The target is a P-II family nitrogen regulatory protein from Flavobacterium.

Target sequence: MKLILITAISDYQKAIQEVLKKIGVKHYSFHDVHGYTQESQQEIEDNWFGAEIPSTDSVLFHIFLEDTQYDALTEAVQSLNASLDSESKVHVISLKIENHV

Starting nanobody, numbered sequentially along its chain: ELQLVESGGGLVQAGGSLTVSCAASGSGGAPILMGWSRQAPGKERELVAEIYGISHKKYADTVKGRFTISRDNAKNTLYLQMNSLKPEDTAMYYCAALVFDRRRRQLVEYWGQGTQVTVSG

Structure prediction before any mutation:
Amino acid sequence: MKLILITAISDYQKAIQEVLKKIGVKHYSFHDVHGYTQESQQEIEDNWFGAEIPSTDSVLFHIFLEDTQYDALTEAVQSLNASLDSESKVHVISLKIENHV
Amino acid sequence: ELQLVESGGGLVQAGGSLTVSCAASGSGGAPILMGWSRQAPGKERELVAEIYGISHKKYADTVKGRFTISRDNAKNTLYLQMNSLKPEDTAMYYCAALVFDRRRRQLVEYWGQGTQVTVSG
Repeated sequence: MKLILITAISDYQKAIQEVLKKIGVKHYSFHDVHGYTQESQQEIEDNWFGAEIPSTDSVLFHIFLEDTQYDALTEAVQSLNASLDSESKVHVISLKIENHV
Repeated sequence: ELQLVESGGGLVQAGGSLTVSCAASGSGGAPILMGWSRQAPGKERELVAEIYGISHKKYADTVKGRFTISRDNAKNTLYLQMNSLKPEDTAMYYCAALVFDRRRRQLVEYWGQGTQVTVSG
């Protein structure tokens, strides 16, 4: 069993949920997050009059995944990312679980 | 819009082999998932085999070890090699694909019209 984190812009939330459904993942949680990428120091300094620092509406998924399902997930996400026409890709991170109850 | 056309069905003797094909054509991104389902007379449609992306494969227990799914991305074609065929494999075989629709930001499922496989003996 692995802990899987999936991050993406919010536009892809539905597609990710559909992938998880097809794989047979029955339980997961997700929540909204703000994505931030620092572009340059000059862009930050030019924004000193209190304009909002740009952020991206994003989603973060937390999934406990059986090892047998991992290859299906990574193959599906790789195919999804190949279909995207933007630099904003879906990211999948897997963590080994030391202990759980 | 993606179109799926199955071919290669037919009549085969028990113990024989057959390959069915599914040609994909039309607009759209690369399929995330493709697969074969079958429906025998009087039964519900059942999943036979799936391929995720290009390499991860899953099979129904009833066909495991006898059937092989594969995908040729260069030809946009999905295959099902069926070996050691049994009368209970007699069914209409349907191809399906799951594709990301960039305009809708959603996955869309496409189905073919099916190809008949009949196993006698």

Every structure and binding outcome here is a computed prediction, with nothing measured.

The first mutant carries Gln106→Ser in the binder's CDR3 and is predicted to perform better against the target than the starting design. Glutamine only grazes the target's Lys14 and Glu18, whereas serine rests against Lys14. The shorter side chain may let this stretch of loop settle closer to the target helix. This mutant becomes the baseline, the best design so far, on which later replacements are made.

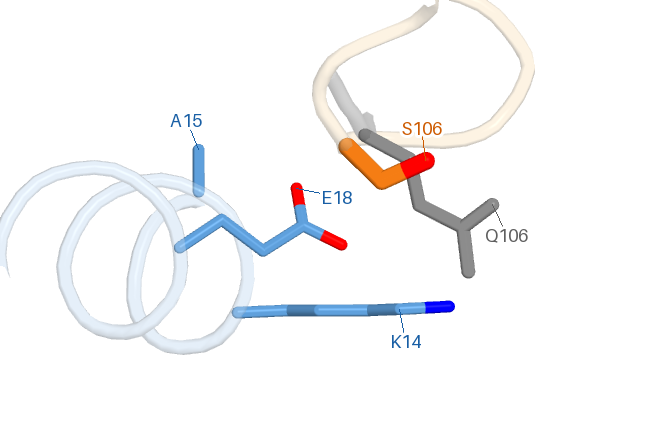
Gln106→Ser beside target Lys14, Ala15 and Glu18, with the old side chain in gray, the new one in orange and target residues in blue. Throughout, dashed lines are the polar contacts of just the one model drawn; a bond that most other predictions lack is treated as absent in the text.

With Arg105→Leu installed in CDR3, the nanobody is expected to prove a superior binder. Arginine lies against the target's Asp11 and forms a salt bridge with it; leucine keeps the contact without the charge. An exposed salt bridge may repay little of the cost of desolvating and ordering a long, flexible side chain. Leu105 joins the baseline.

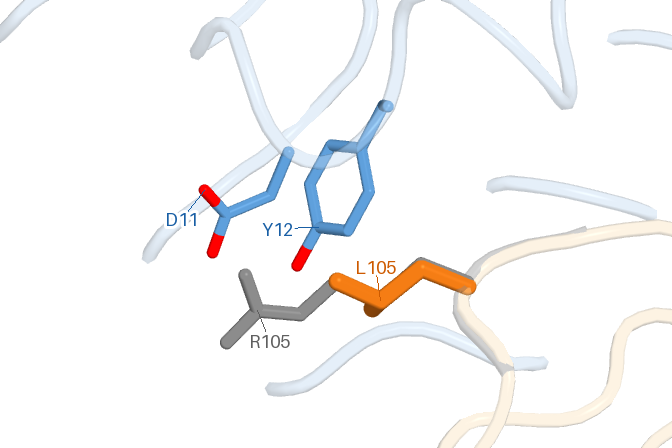
Arg105→Leu with target Asp11 and Tyr12.

For Ser55→Thr in CDR2, the modeled interface is likely as good as the baseline's. Either hydroxyl can hydrogen-bond to the target's Glu75, although the binder's neighboring Ile54 loses its backbone hydrogen bond to that residue in the mutant. The added methyl brings no evident net benefit, and Ser55 stays.

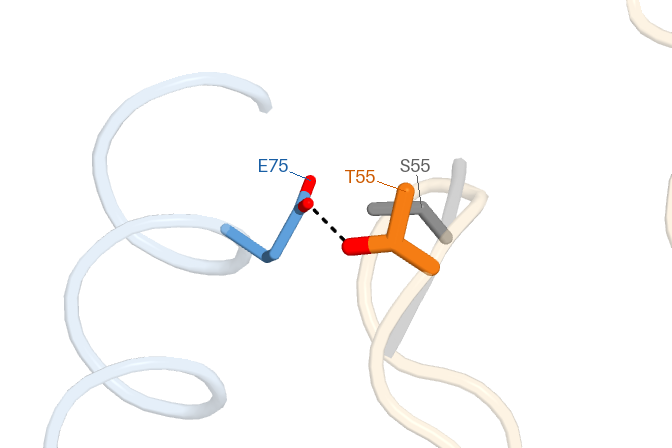
Ser55→Thr next to target Glu75.

Once Leu105→Val is made in CDR3, the binder is predicted to hold the target more loosely. The contact shifts from the target's Asp11 to Tyr12. Valine is shorter and branches nearer the backbone, so it probably cannot cover the surface that leucine reaches. The baseline keeps leucine.

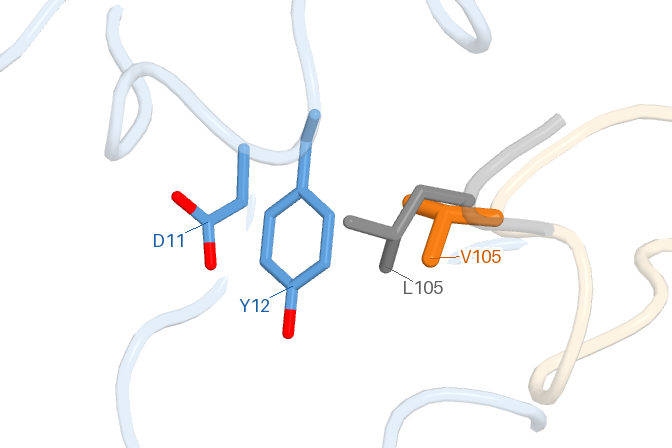
Leu105→Val alongside target Asp11 and Tyr12.

With Leu105→Gly, the prediction is that the nanobody may well bind less avidly. Glycine has no side chain to lay against the target and only skims Asp11, Lys14 and Ala15; it may also loosen the loop. Taken together, the residues tried here suggest a preference for a nonpolar side chain with enough reach, and Leu105 is retained.

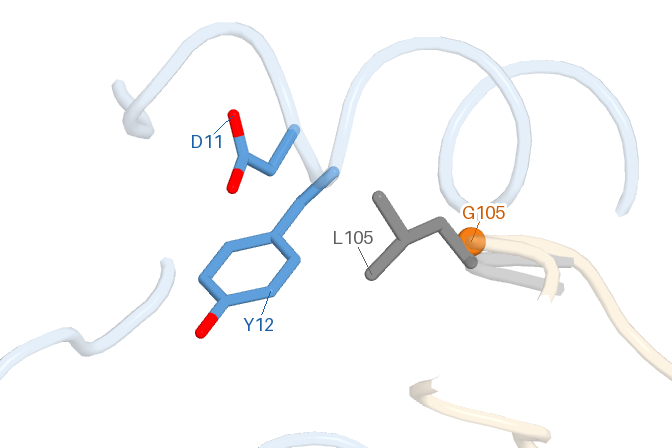
Leu105→Gly near target Asp11 and Tyr12.

The Pro31→Leu mutant, altered in CDR1, is computed to bind about as strongly as the baseline. Proline scarcely meets the target's Ser79, while leucine forms a backbone hydrogen bond to it. Elsewhere, the binder's Leu105 gains contact with target Tyr12, and its Phe100 loses contact with target Leu84. These changes may offset one another, and Pro31 remains.

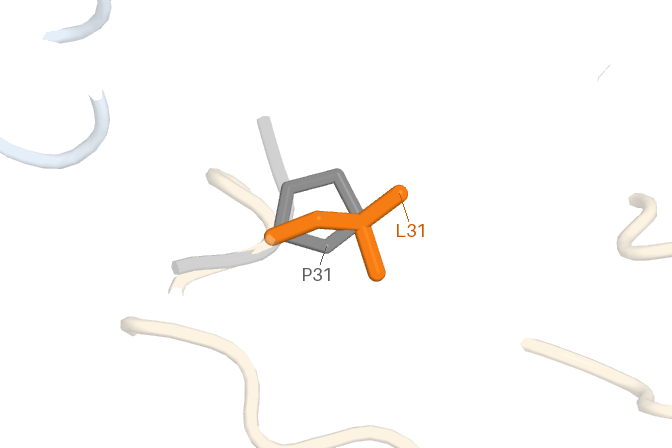
Pro31→Leu, with no target residue close enough to be drawn.

Against the target, the CDR1 mutant Gly29→Ala is predicted to perform on par with the baseline. Alanine turns a glancing approach to the target's Ser83 into a packing contact. So small an addition seems to count for little, and it is not carried forward.

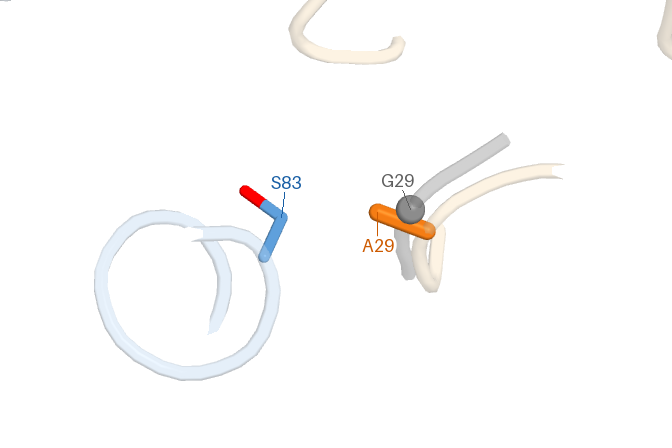
Gly29→Ala beside target Ser83.

With Leu107→Ala installed in CDR3, the nanobody is expected to be an inferior binder. Both residues lie against the target's Glu18, but the mutant lacks the backbone hydrogen bond to it. The binder's Ile32 also loses contact with target Ser79, while its Glu109 gains a salt bridge to target Lys22. Leucine's bulk may hold the backbone in bonding position, which would explain how a side-chain replacement costs a main-chain bond. Leu107 stays.

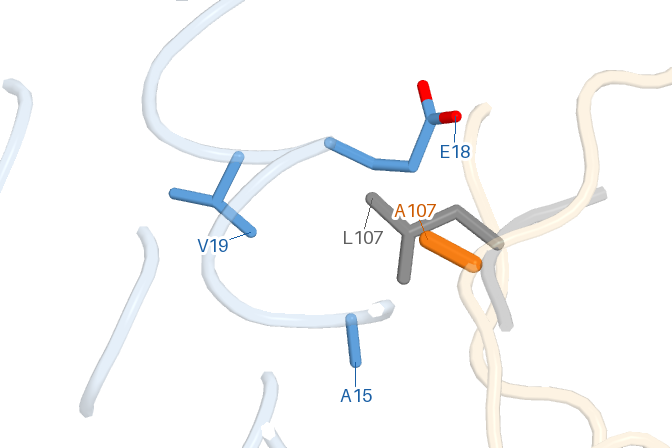
Leu107→Ala with target Ala15, Glu18 and Val19.

For Tyr52→Glu in CDR2, the modeled interface is likely far worse than the baseline's. Tyrosine sits against the target's Ile23 and Ala72, but the mutant cannot be placed reliably on the target, so its contacts are unknown. Plausibly, a carboxylate is a poor substitute for an aromatic ring on this nonpolar patch, especially with the target's acidic Glu75 nearby. Tyr52 is kept.

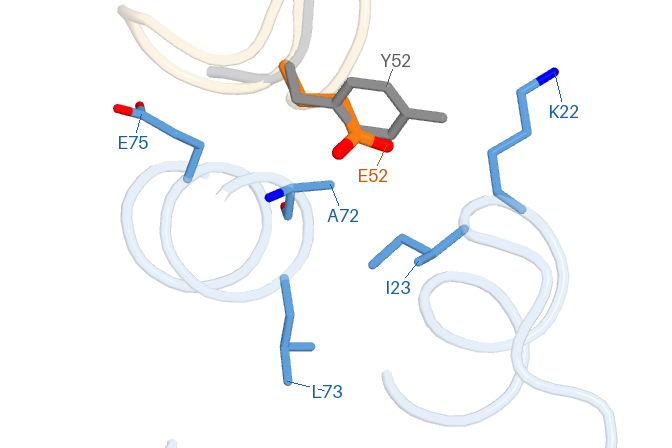
Tyr52→Glu laid onto the earlier design's pose, with target Lys22, Ile23, Ala72, Leu73 and Glu75.

Once Gly29→Val is introduced in CDR1, the nanobody is predicted to bind much as before. Valine, like glycine, makes only marginal contact with the target's Ser83. With alanine also neutral, this position appears indifferent to small nonpolar side chains, and glycine remains.

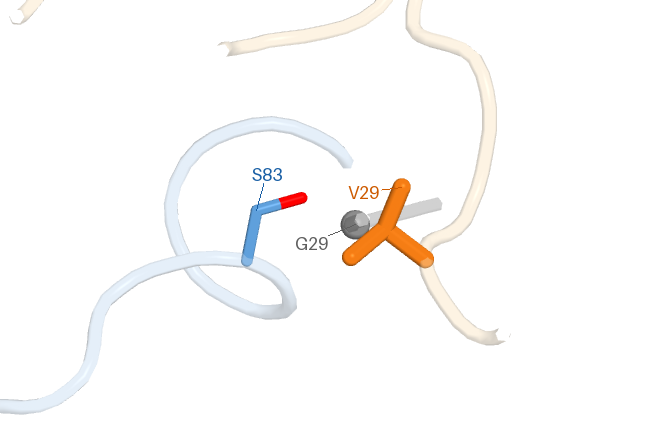
Gly29→Val next to target Ser83.

With Leu107→Tyr in CDR3, the modeled binder may well bind far less avidly. Leucine offers packing and a backbone hydrogen bond at the target's Glu18, whereas no trustworthy arrangement of the complex emerges for tyrosine. Its large, rigid ring may not fit against the helix. Since alanine also falls short, the site seems to suit an intermediate size, and the baseline keeps Leu107.

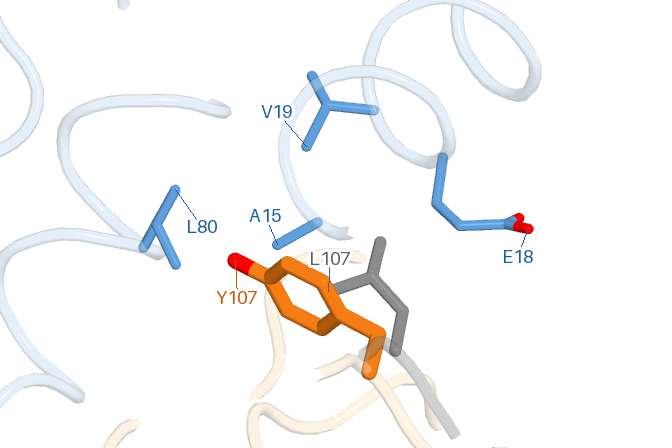
Leu107→Tyr among target Ala15, Glu18, Val19 and Leu80.

The CDR3 mutant Phe100→Met is computed to bind less strongly than the baseline. Phenylalanine spans the target's Tyr12, Ala15, Leu80, Ser83 and Leu84, linking two helical stretches. Methionine keeps the alanine and leucine contacts but gives up Tyr12 and Ser83. A flexible thioether chain, though hydrophobic, probably fills this broad site less fully than a flat ring. Phe100 is retained.

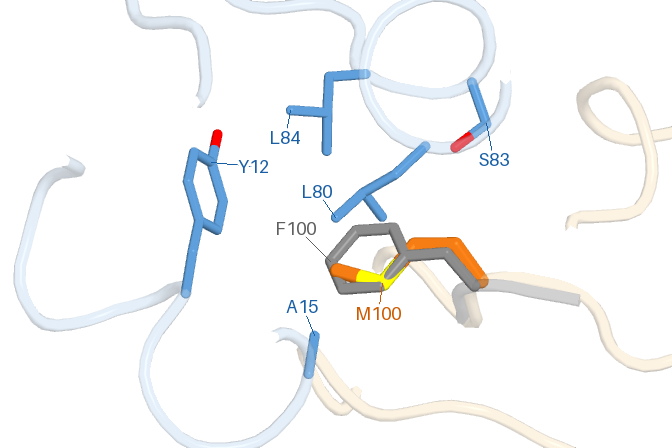
Phe100→Met amid target Tyr12, Ala15, Leu80, Ser83 and Leu84.

Against the target, the CDR1 mutant Leu33→Val is predicted to perform better than the baseline. Both side chains rest on the target's Lys22, so the contacts do not explain the gain. One possibility is that compact, β-branched valine steadies the local backbone. Val33 is carried into the new baseline.

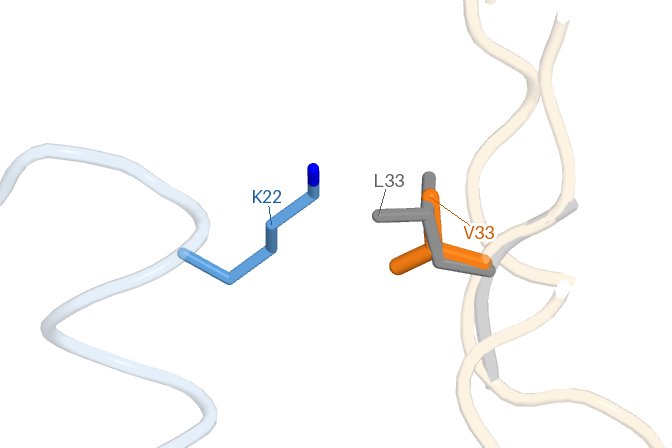
Leu33→Val beside target Lys22.

With Ile32→Gln installed in CDR1, the nanobody is expected to prove a far inferior binder. Isoleucine nestles against the target's Ala76, Ser79 and Leu80. Glutamine loses Ala76, keeps the other two, and adds hydrogen bonds to Ser79, including its backbone, and to Ser83. The binder's Pro31 also gains a backbone hydrogen bond to target Ser79, while its Phe100 loses touch with target Ser83. The new bonds apparently cannot pay for putting a polar amide where a hydrophobic group fits. Ile32 stays.

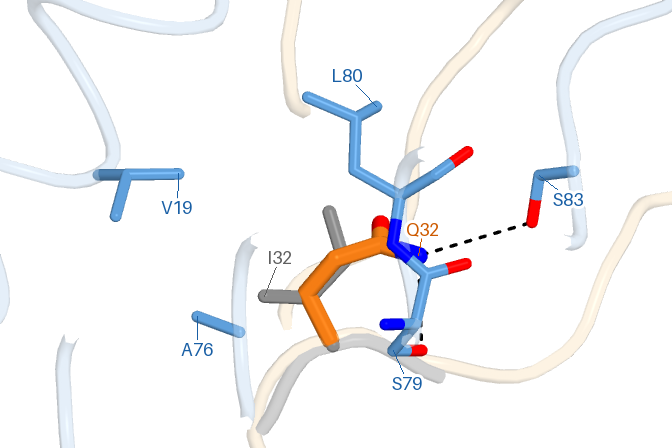
Ile32→Gln with target Val19, Ala76, Ser79, Leu80 and Ser83.

For Leu98→Ile in CDR3, the modeled interface is likely on a level with the baseline's. Each isomer leans on the target's Lys22, presumably offering similar nonpolar surface to the lysine's hydrocarbon stem. Leu98 remains.

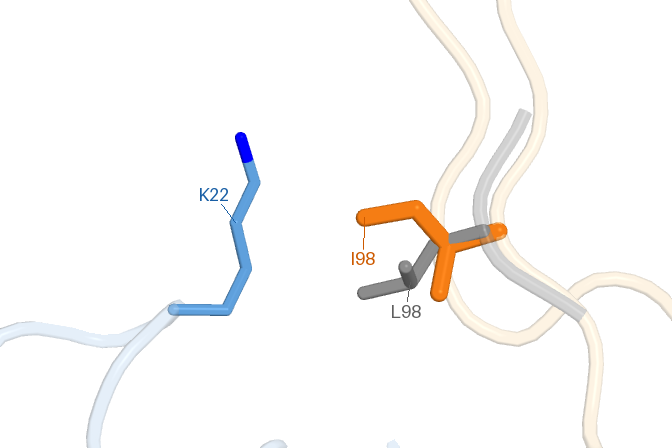
Leu98→Ile alongside target Lys22.

Once Ile54→Phe is made in CDR2, the nanobody is predicted to bind the target about as before. Both residues hydrogen-bond to the target's Glu75 through their backbone, which may be why the choice of side chain matters little. The baseline keeps Ile54.

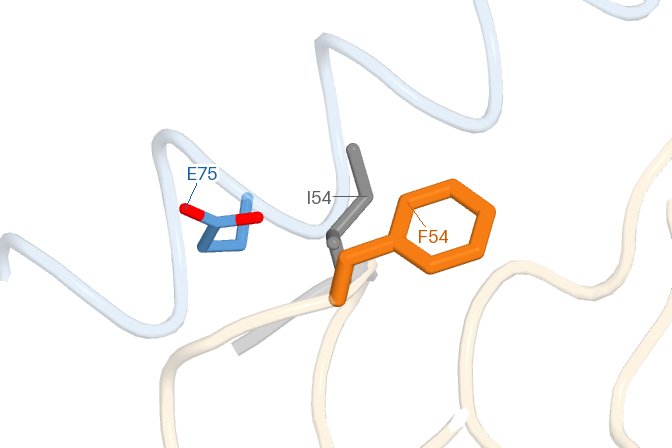
Ile54→Phe near target Glu75.

The best design of the series carries Leu33→Val + Arg105→Leu + Gln106→Ser. It is predicted to bind far better than the starting nanobody, and its interface is modeled with confidence.

Final sequence: ELQLVESGGGLVQAGGSLTVSCAASGSGGAPIVMGWSRQAPGKERELVAEIYGISHKKYADTVKGRFTISRDNAKNTLYLQMNSLKPEDTAMYYCAALVFDRRRLSLVEYWGQGTQVTVSG

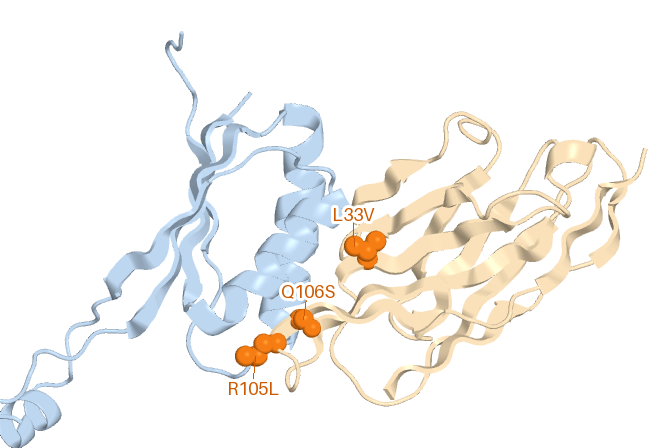
The whole final complex, with the target in pale blue, the binder in pale orange and the side chains of Val33, Leu105 and Ser106 as orange spheres.

For this target, the predictions favor a binder that covers the helices with well-fitted, largely nonpolar side chains. Aromatic rings suit two binder positions: Phe100, reaching from target Tyr12 and Ala15 to Leu80 and Leu84, and Tyr52, which covers Ile23 and Ala72 and hydrogen-bonds to the backbone of Lys22. Aliphatic side chains suit Ile32, on target Ala76, Ser79 and Leu80, and Leu107, on Ala15, Glu18 and Val19. Leucine is also preferred at binder position 105, against Asp11, while compact residues do better at 33 and 106, with valine on Lys22 and serine on Lys14.

Polar contacts surround this core in the final model. The binder's Ser55 and Ile54 backbone hydrogen-bond to target Glu75, and its Glu50 and Arg102 pair with target Lys22 and Asp85, though no mutant tests those salt bridges. Binder positions 29, 31, 54, 55 and 98 accept the replacements tried without clear gain. The predictions disfavor a negative charge at 52, a polar amide at 32, methionine in place of the ring at 100, a shortened side chain at 105, and either a tiny residue or a bulky aromatic at 107. They give no support to trading good nonpolar packing for extra hydrogen bonds or salt bridges.